Researcher: The target is the chemotaxis protein CheW, with this sequence: MENQIVVFKLGREFYGVEIAAVEGIIKMQAITSVPKSPEFVEGVTNLRGTVLPVVDMRKRFGLPAAEETKETRIIVVEMNGLTVGMVVDAVNEVLRVPVEDIEPPSPMVATVDSAFITGIAKVSDRLIILLDLAKVLTLHEQAELTALPAG

The starting minibinder has this sequence: SSVFGKLRKIVEEDEEANQLFEMALVMLKGDGVRADDRVRRIVEENPNPTPEELEEIKKELREAIEEAKQ

Here is the predicted structure of the unmutated complex.
Amino acid sequence: MENQIVVFKLGREFYGVEIAAVEGIIKMQAITSVPKSPEFVEGVTNLRGTVLPVVDMRKRFGLPAAEETKETRIIVVEMNGLTVGMVVDAVNEVLRVPVEDIEPPSPMVATVDSAFITGIAKVSDRLIILLDLAKVLTLHEQAELTALPAG
Amino acid sequence: SSVFGKLRKIVEEDEEANQLFEMALVMLKGDGVRADDRVRRIVEENPNPTPEELEEIKKELREAIEEAKQ
């Protein structure tokens, strides 16, 4: 049994999300700030005529801020029935990871709260932190995203 | 059957080719992009690719990914 994951970077660490949740990967584009939005929300953007809330994943996870680069991308995912853009430092590749190569979350391996993690995959001498997209946003945060102004 | 359906069948058993195909797919979905005519031609001309033809498919997939990043 294998999982296919999209591998991306935040800082020095690699993360993965299941490809089935990924609707697409886009370049950075103009994001309209929303007054009084949560700190981790960059704002909203237009994706082919649809309003897309955009979340800064470094801020969501409490990681140090970083400047946007040419490698910065938005991963468009479905989480908890919501379509959300995740700003990440770079998108690296898609990998097939055997389920037996996925270990339980360990605080000694990952700096991000284990509540957001389904497991740790070891691939080619790298550790990939597998995100549980159902747990990245609390119910309150999900409600805040659905309340954002339509653009 | 679309180009991507045929390509999926060809690359299903080669791990690297499959990974490149899936990466190209998510990049193209993001842009709403037309199929790459060169990839279509290779798929249509090589239903049972040799190892050398499979490497050419991988090369074309890498190029499609890079073009989508521009």
């Amino acid at each position: 049994m294998e999982n296919q994951i999209v591998v991306f970077k935040l800082g020095r660490e690699f993360y993965g999300v299941e490809i089935a949740a990924v609707e697409g990967i886009i370049k950075m584009q103009a994001i309209t700030s929303v007054p009084k939005s949560p700190e981790f929300v960059e704002g909203v953007t237009n994706l082919r005529g649809t309003v897309l809330p955009v979340v800064d994943m470094r801020k969501r996870f409490g990681l140090p801020a970083a400047e946007e680069t040419k490698e910065t991308r938005i991963i468009v995912v479905e989480m908890n029935g919501l379509t959300v853009g995740m700003v990440v430092d770079a998108v690296n590749e898609v990998l097939r990871v055997p389920v037996e190569d996925i270990e339980p979350p360990s605080p000694m391996v990952a700096t991000v709260d284990s509540a957001f993690i389904t497991g740790i995959a070891k691939v080619s001498d790298r550790l990939i932190i597998l995100l549980d997209l159902a747990k990245v946003l609390t119910l309150h945060e999900q409600a805040e995203l659905t309340a954002l102004p339509a653009g | 059957s679309s180009v991507f359906g045929k390509l999926r069948k060809i690359v299903e058993e080669d791990e690297e080719a499959n990974q490149l195909f899936e990466m190209a797919l998510v990049m193209l979905k993001g842009d709403g992009v037309r199929a790459d005519d060169r990839v279509r031609r290779i798929v249509e001309e090589n239903p049972n690719p040799t190892p050398e033809e499979l490497e050419e498919i991988k090369k074309e997939l890498r190029e499609a990914i890079e073009e989508a990043k521009q």

Modeller: Every structure and outcome here is a computational prediction, not a laboratory measurement.

Researcher: The first trial is Q19G. In the binder's second helix, Q19 rests against target V94 and L95 and hydrogen-bonds to the backbone of R96. What happens?

Modeller: The mutation is predicted to weaken binding, and the variant cannot be placed reliably on CheW. Glycine has no side chain, so it presumably gives up both the packing and the hydrogen bond. The starting design remains the template.

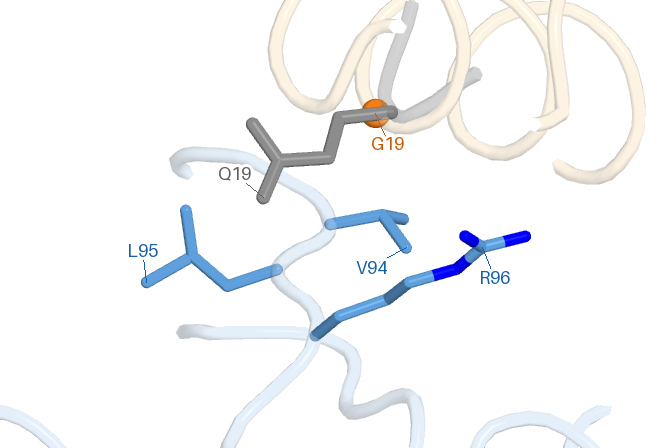
Binder Q19G beside target V94, L95 and R96, with the old side chain in gray, the new residue in orange and the target's residues in blue. Only one of the repeated predictions is pictured each time, with dashes for its possible hydrogen bonds; only those that persist from model to model count as bonds in the text.

Researcher: What about K29P? Binder K29, further along helix 2, only grazes target E23 and R48.

Modeller: This variant is a far poorer predicted binder, with no dependable pose. Since the lysine contributes little contact, the likely problem is proline itself, which lacks an amide hydrogen and may distort the helix facing the target.

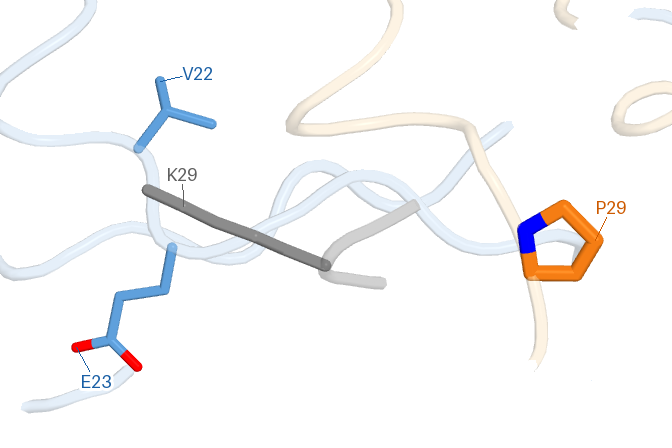
Binder K29P, overlaid on the template's pose, near target V22 and E23.

Researcher: Q70D changes the binder's C-terminal residue, whose backbone hydrogen-bonds to target K27. How does it fare?

Modeller: The predicted effect is positive, and Q70D joins the template. Aspartate keeps the same backbone bond, so the contacts alone don't explain the gain. Its negative charge may suit the nearby lysine.

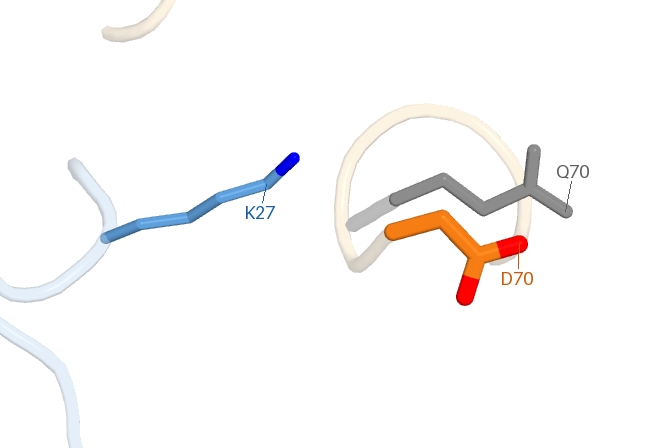
Binder Q70D next to target K27.

Researcher: Next door, in helix 4, binder K69 makes a hydrogen bond from its backbone to target R73. What does K69D do?

Modeller: It is predicted to weaken binding greatly, so K69 stays. No trustworthy arrangement of the complex emerges. An acid might seem a good neighbour for arginine, but the binder's tail already carries E66, E67 and D70, and more negative charge could destabilize that end of the helix.

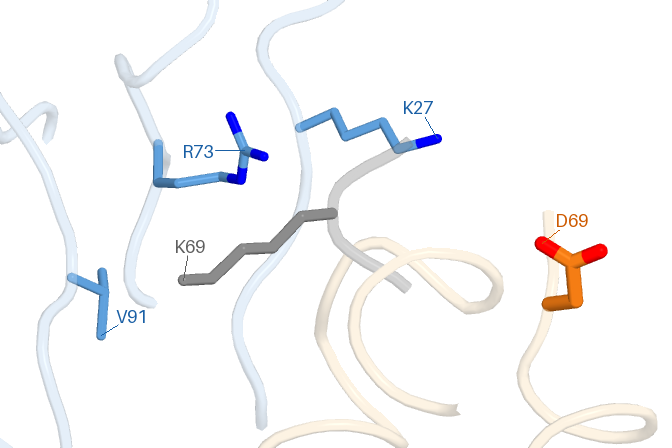
Binder K69D, overlaid on the template's pose, with target K27, R73 and V91.

Researcher: And G30K? This glycine in binder helix 2 hydrogen-bonds through its backbone to target R48.

Modeller: The variant is predicted to bind much more weakly, and its position on the target is uncertain. Glycine probably allows a close backbone approach that leaves too little room for lysine.

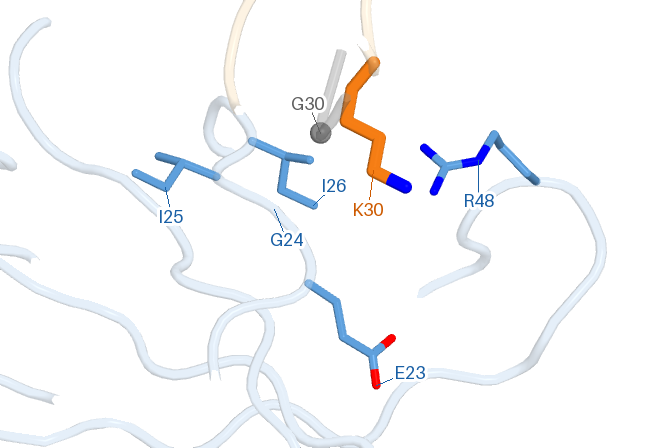
Binder G30K, overlaid on the template's pose, with target E23 through I26 and R48.

Researcher: Q19L returns to the binder glutamine that touches target V94 and L95 and bonds to the R96 backbone. How does leucine do?

Modeller: The predicted effect is strongly negative, with no reliable binding mode. Leucine offers similar bulk, but its side chain cannot hydrogen-bond. Together with Q19G, this suggests that the glutamine's amide matters and that filling the space is insufficient.

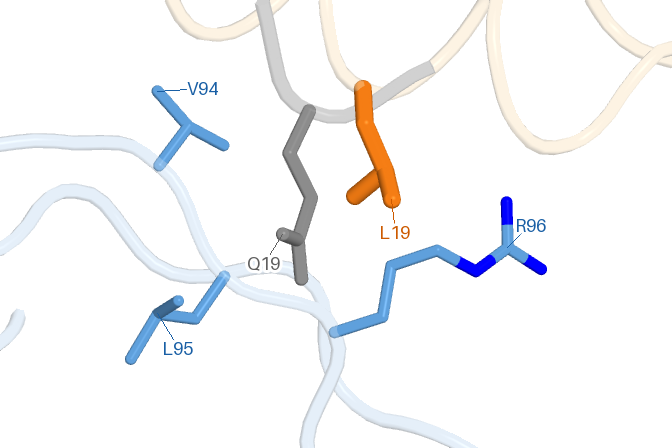
Binder Q19L beside target V94, L95 and R96.

Researcher: Binder D31, in helix 2, makes only glancing contact with target I25 and I26. What comes of D31N?

Modeller: It is predicted to weaken binding sharply, and the pose becomes uncertain. Those faint contacts don't explain so large a loss. Asparagine keeps roughly the shape while removing the charge, so that charge may support the binder's fold or a longer-range attraction.

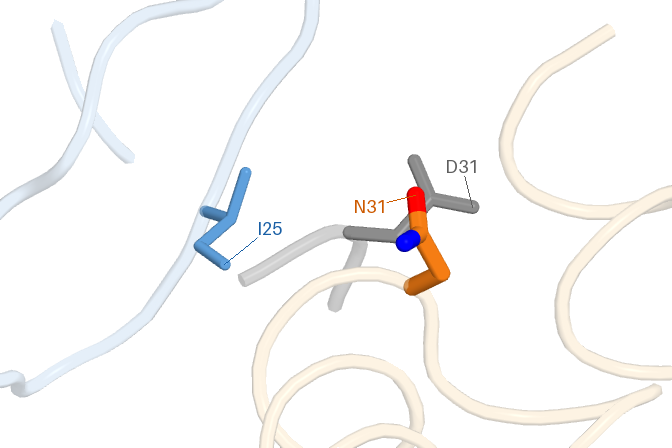
Binder D31N, overlaid on the template's pose, near target I25.

Researcher: A64I alters an alanine in binder helix 4 that has no consistent contact with CheW. What is the result?

Modeller: The variant is predicted to bind much more tightly, and the template becomes A64I/Q70D. Isoleucine makes no lasting target contact either, so the effect appears indirect. A larger hydrophobic side chain might improve packing between the binder's helices and steady its binding face.

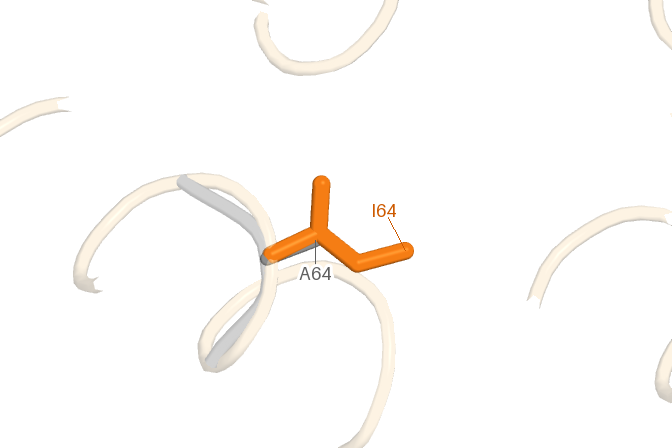
Binder A64I, with no target residue close enough to be drawn.

Researcher: How about E15D? Binder E15, early in helix 2, lies close to another negative charge, target E2.

Modeller: This is a better predicted binder, making the template E15D/A64I/Q70D. Aspartate is still near target E2, but it also forms a salt bridge with target R96. The shorter side chain seems to hold its carboxylate where the arginine can reach it.

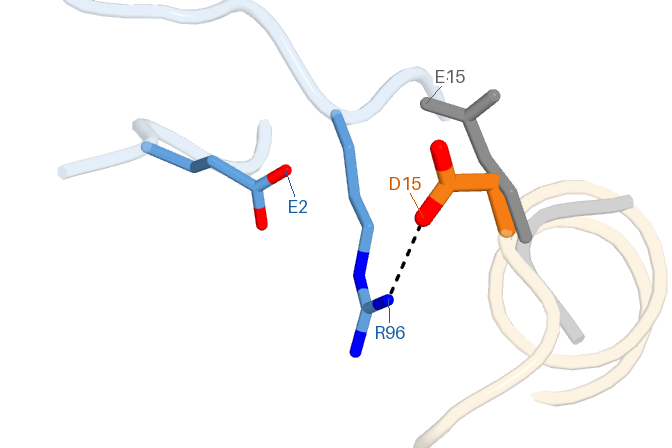
Binder E15D with target E2 and R96.

Researcher: On this template, binder G30 still has its backbone bond to target R48. What does G30K do here?

Modeller: Again the predicted effect is strongly negative, and no convincing complex results. The mutations gained elsewhere don't compensate, which fits a local need for glycine's small size or backbone flexibility.

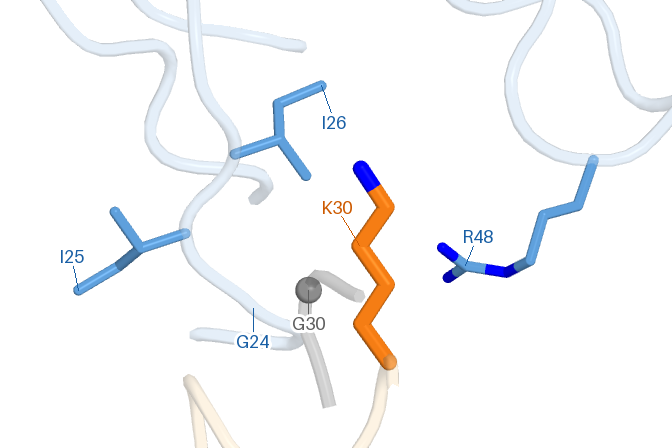
Binder G30K, overlaid on the template's pose, with target G24, I25, I26 and R48.

Researcher: Binder N18, in helix 2, hydrogen-bonds to target Q4 and R96 and also leans against that arginine. What about N18D?

Modeller: It is predicted to bind far more weakly, without a well-defined pose. Aspartate could attract the arginine, but it loses asparagine's ability to donate a side-chain hydrogen bond. It also adds an acid between binder D15 and E22, and either effect could upset this polar patch.

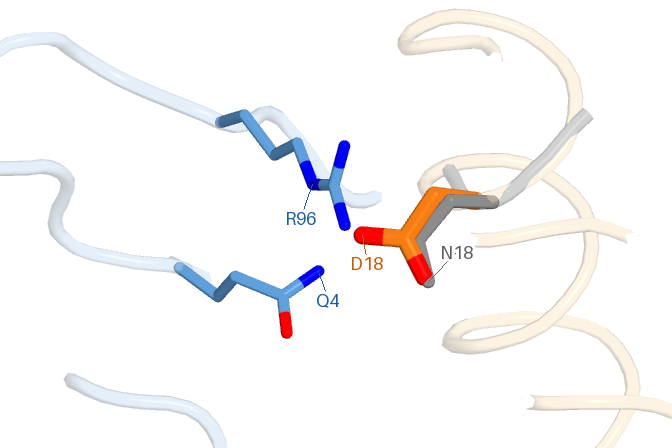
Binder N18D, overlaid on the template's pose, beside target Q4 and R96.

Researcher: V26F enlarges a valine in binder helix 2 that nestles against target I19, V22 and I25 and shares a backbone-to-backbone hydrogen bond with I25. How does that go?

Modeller: The mutation is predicted to weaken binding substantially. Phenylalanine keeps those interactions and also reaches target V6, E23 and G24, but binder M23 and M27 both lose their packing against target I25. The ring probably makes room for itself at its neighbours' expense, so touching more residues need not mean a better fit.

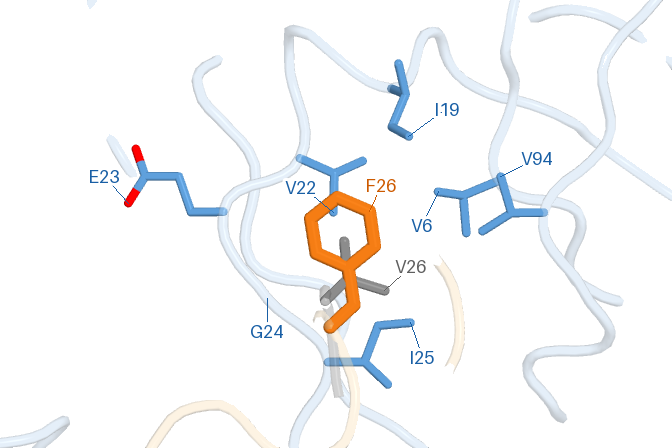
Binder V26F among target V6, I19, V22, E23, G24, I25 and V94.

Researcher: What about K69R, at the binder lysine whose backbone bonds to target R73?

Modeller: Predicted binding is essentially unchanged, so the template keeps lysine. Arginine retains that bond and adds hydrogen bonds to the backbones of target V91 and N92, while binder M27 loses contact with target I25. These changes may cancel. Set beside K69D, the result suggests that a positive charge suits this position.

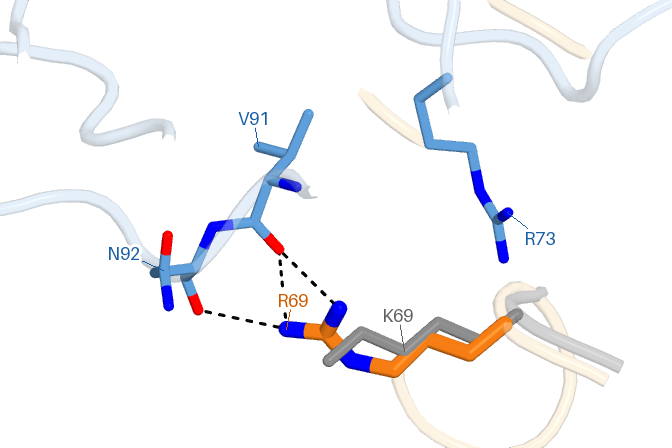
Binder K69R with target R73, V91 and N92.

Researcher: In the template, E22 of binder helix 2 lies against target I19 and V94. What does E22Q do?

Modeller: It gives a much poorer predicted binder. Glutamine touches the same residues, so the contacts don't account for the difference. The negative charge may matter to the helix or to the overall electrostatics of the complex.

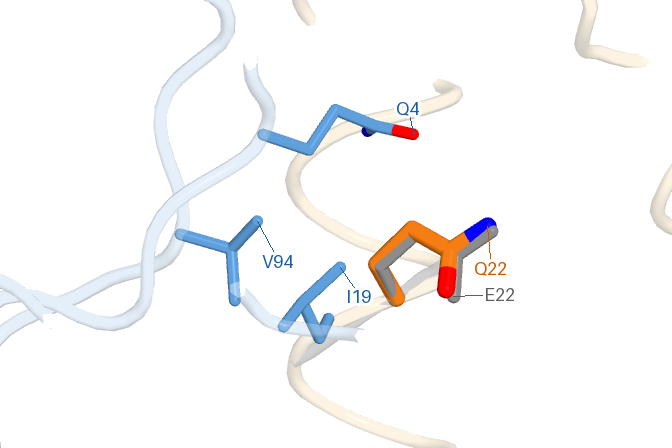
Binder E22Q near target Q4, I19 and V94.

Researcher: E12D shortens an acid in binder helix 1 whose backbone hydrogen-bonds to target R96. What is the prediction?

Modeller: Binding is predicted to be much weaker. Aspartate keeps the backbone bond and gains a salt bridge to R96, but binder M23 no longer rests on target I25. The new bridge might shift the binder away from that hydrophobic contact, or compete with binder D15 for the same arginine.

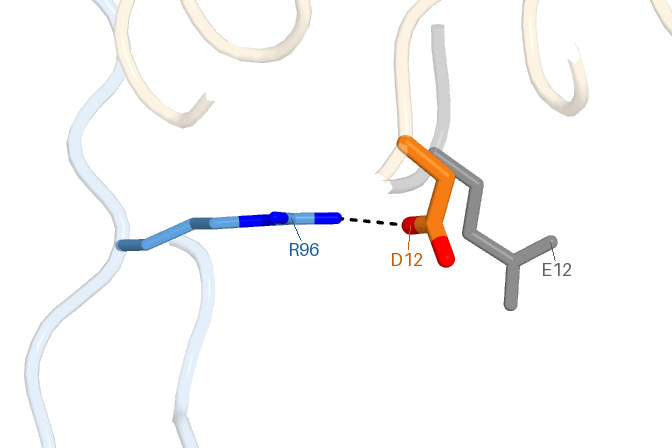
Binder E12D beside target R96.

Researcher: And E22L, where the binder's glutamate meets target I19 and V94?

Modeller: The predicted effect is large and negative, and the variant has no reliable placement. Leucine looks suited to those hydrophobic neighbours, yet like glutamine it removes the charge. Both results point to a role for the carboxylate, though no salt bridge to the target explains it.

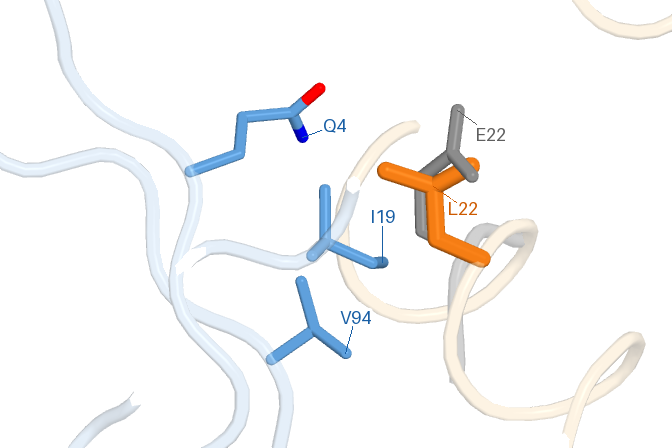
Binder E22L, overlaid on the template's pose, near target Q4, I19 and V94.

Researcher: Binder K29 now hydrogen-bonds through its backbone to target R48. What happens with K29G?

Modeller: The variant is predicted to bind far more weakly, so lysine stays. Glycine holds no consistent target contact, and binder M23 loses its packing against target I25. Glycine and proline both tend to destabilize helices, so this position probably needs a residue that keeps the backbone helical.

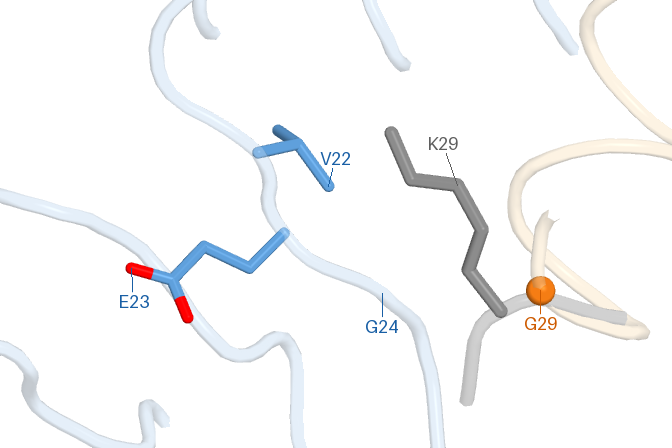
Binder K29G near target V22, E23 and G24.

Researcher: Which design is best overall?

Modeller: E15D/A64I/Q70D is predicted to bind far more tightly than the starting design, and its interface is modelled with confidence. Its sequence is: SSVFGKLRKIVEEDDEANQLFEMALVMLKGDGVRADDRVRRIVEENPNPTPEELEEIKKELREIIEEAKD

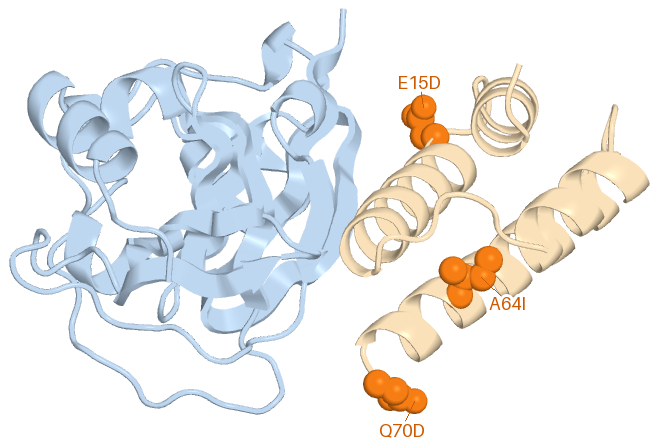
The whole final complex, with CheW in pale blue, the binder in pale orange and the side chains of E15D/A64I/Q70D as orange spheres.

Researcher: So what does this target want from a binder?

Modeller: The predictions favor a helix laid against hydrophobic residues on CheW's strands, with polar contacts at either end. In the middle, binder M23 covers target I25, V91, E93 and V94, binder V26 meets target I19, V22 and I25, and binder M27 also rests on I25. Compact valine is preferred to phenylalanine at 26, and glutamate to either neutral replacement at 22. The methionines are not varied, so their importance is inferred from contacts.

Around target R96, the favored binder residues are glutamate at 12, aspartate at 15, and neutral hydrogen-bonding amides at 18 and 19. At the other end, near target R48, the predictions favor a helix-friendly residue at binder position 29, glycine at 30 and aspartate at 31. Beyond that helix, they prefer isoleucine at 64, a positive side chain at 69, and aspartate at 70 beside target K27.

They argue against helix breakers at binder position 29, added bulk at 26 or 30, an acid at 18 or 69, and removing the amide at 19 or the charge at 22 or 31. They also caution against judging a mutation by its new contacts alone: no variant that gives up packing on target I25 is predicted to bind more tightly, whatever it gains elsewhere.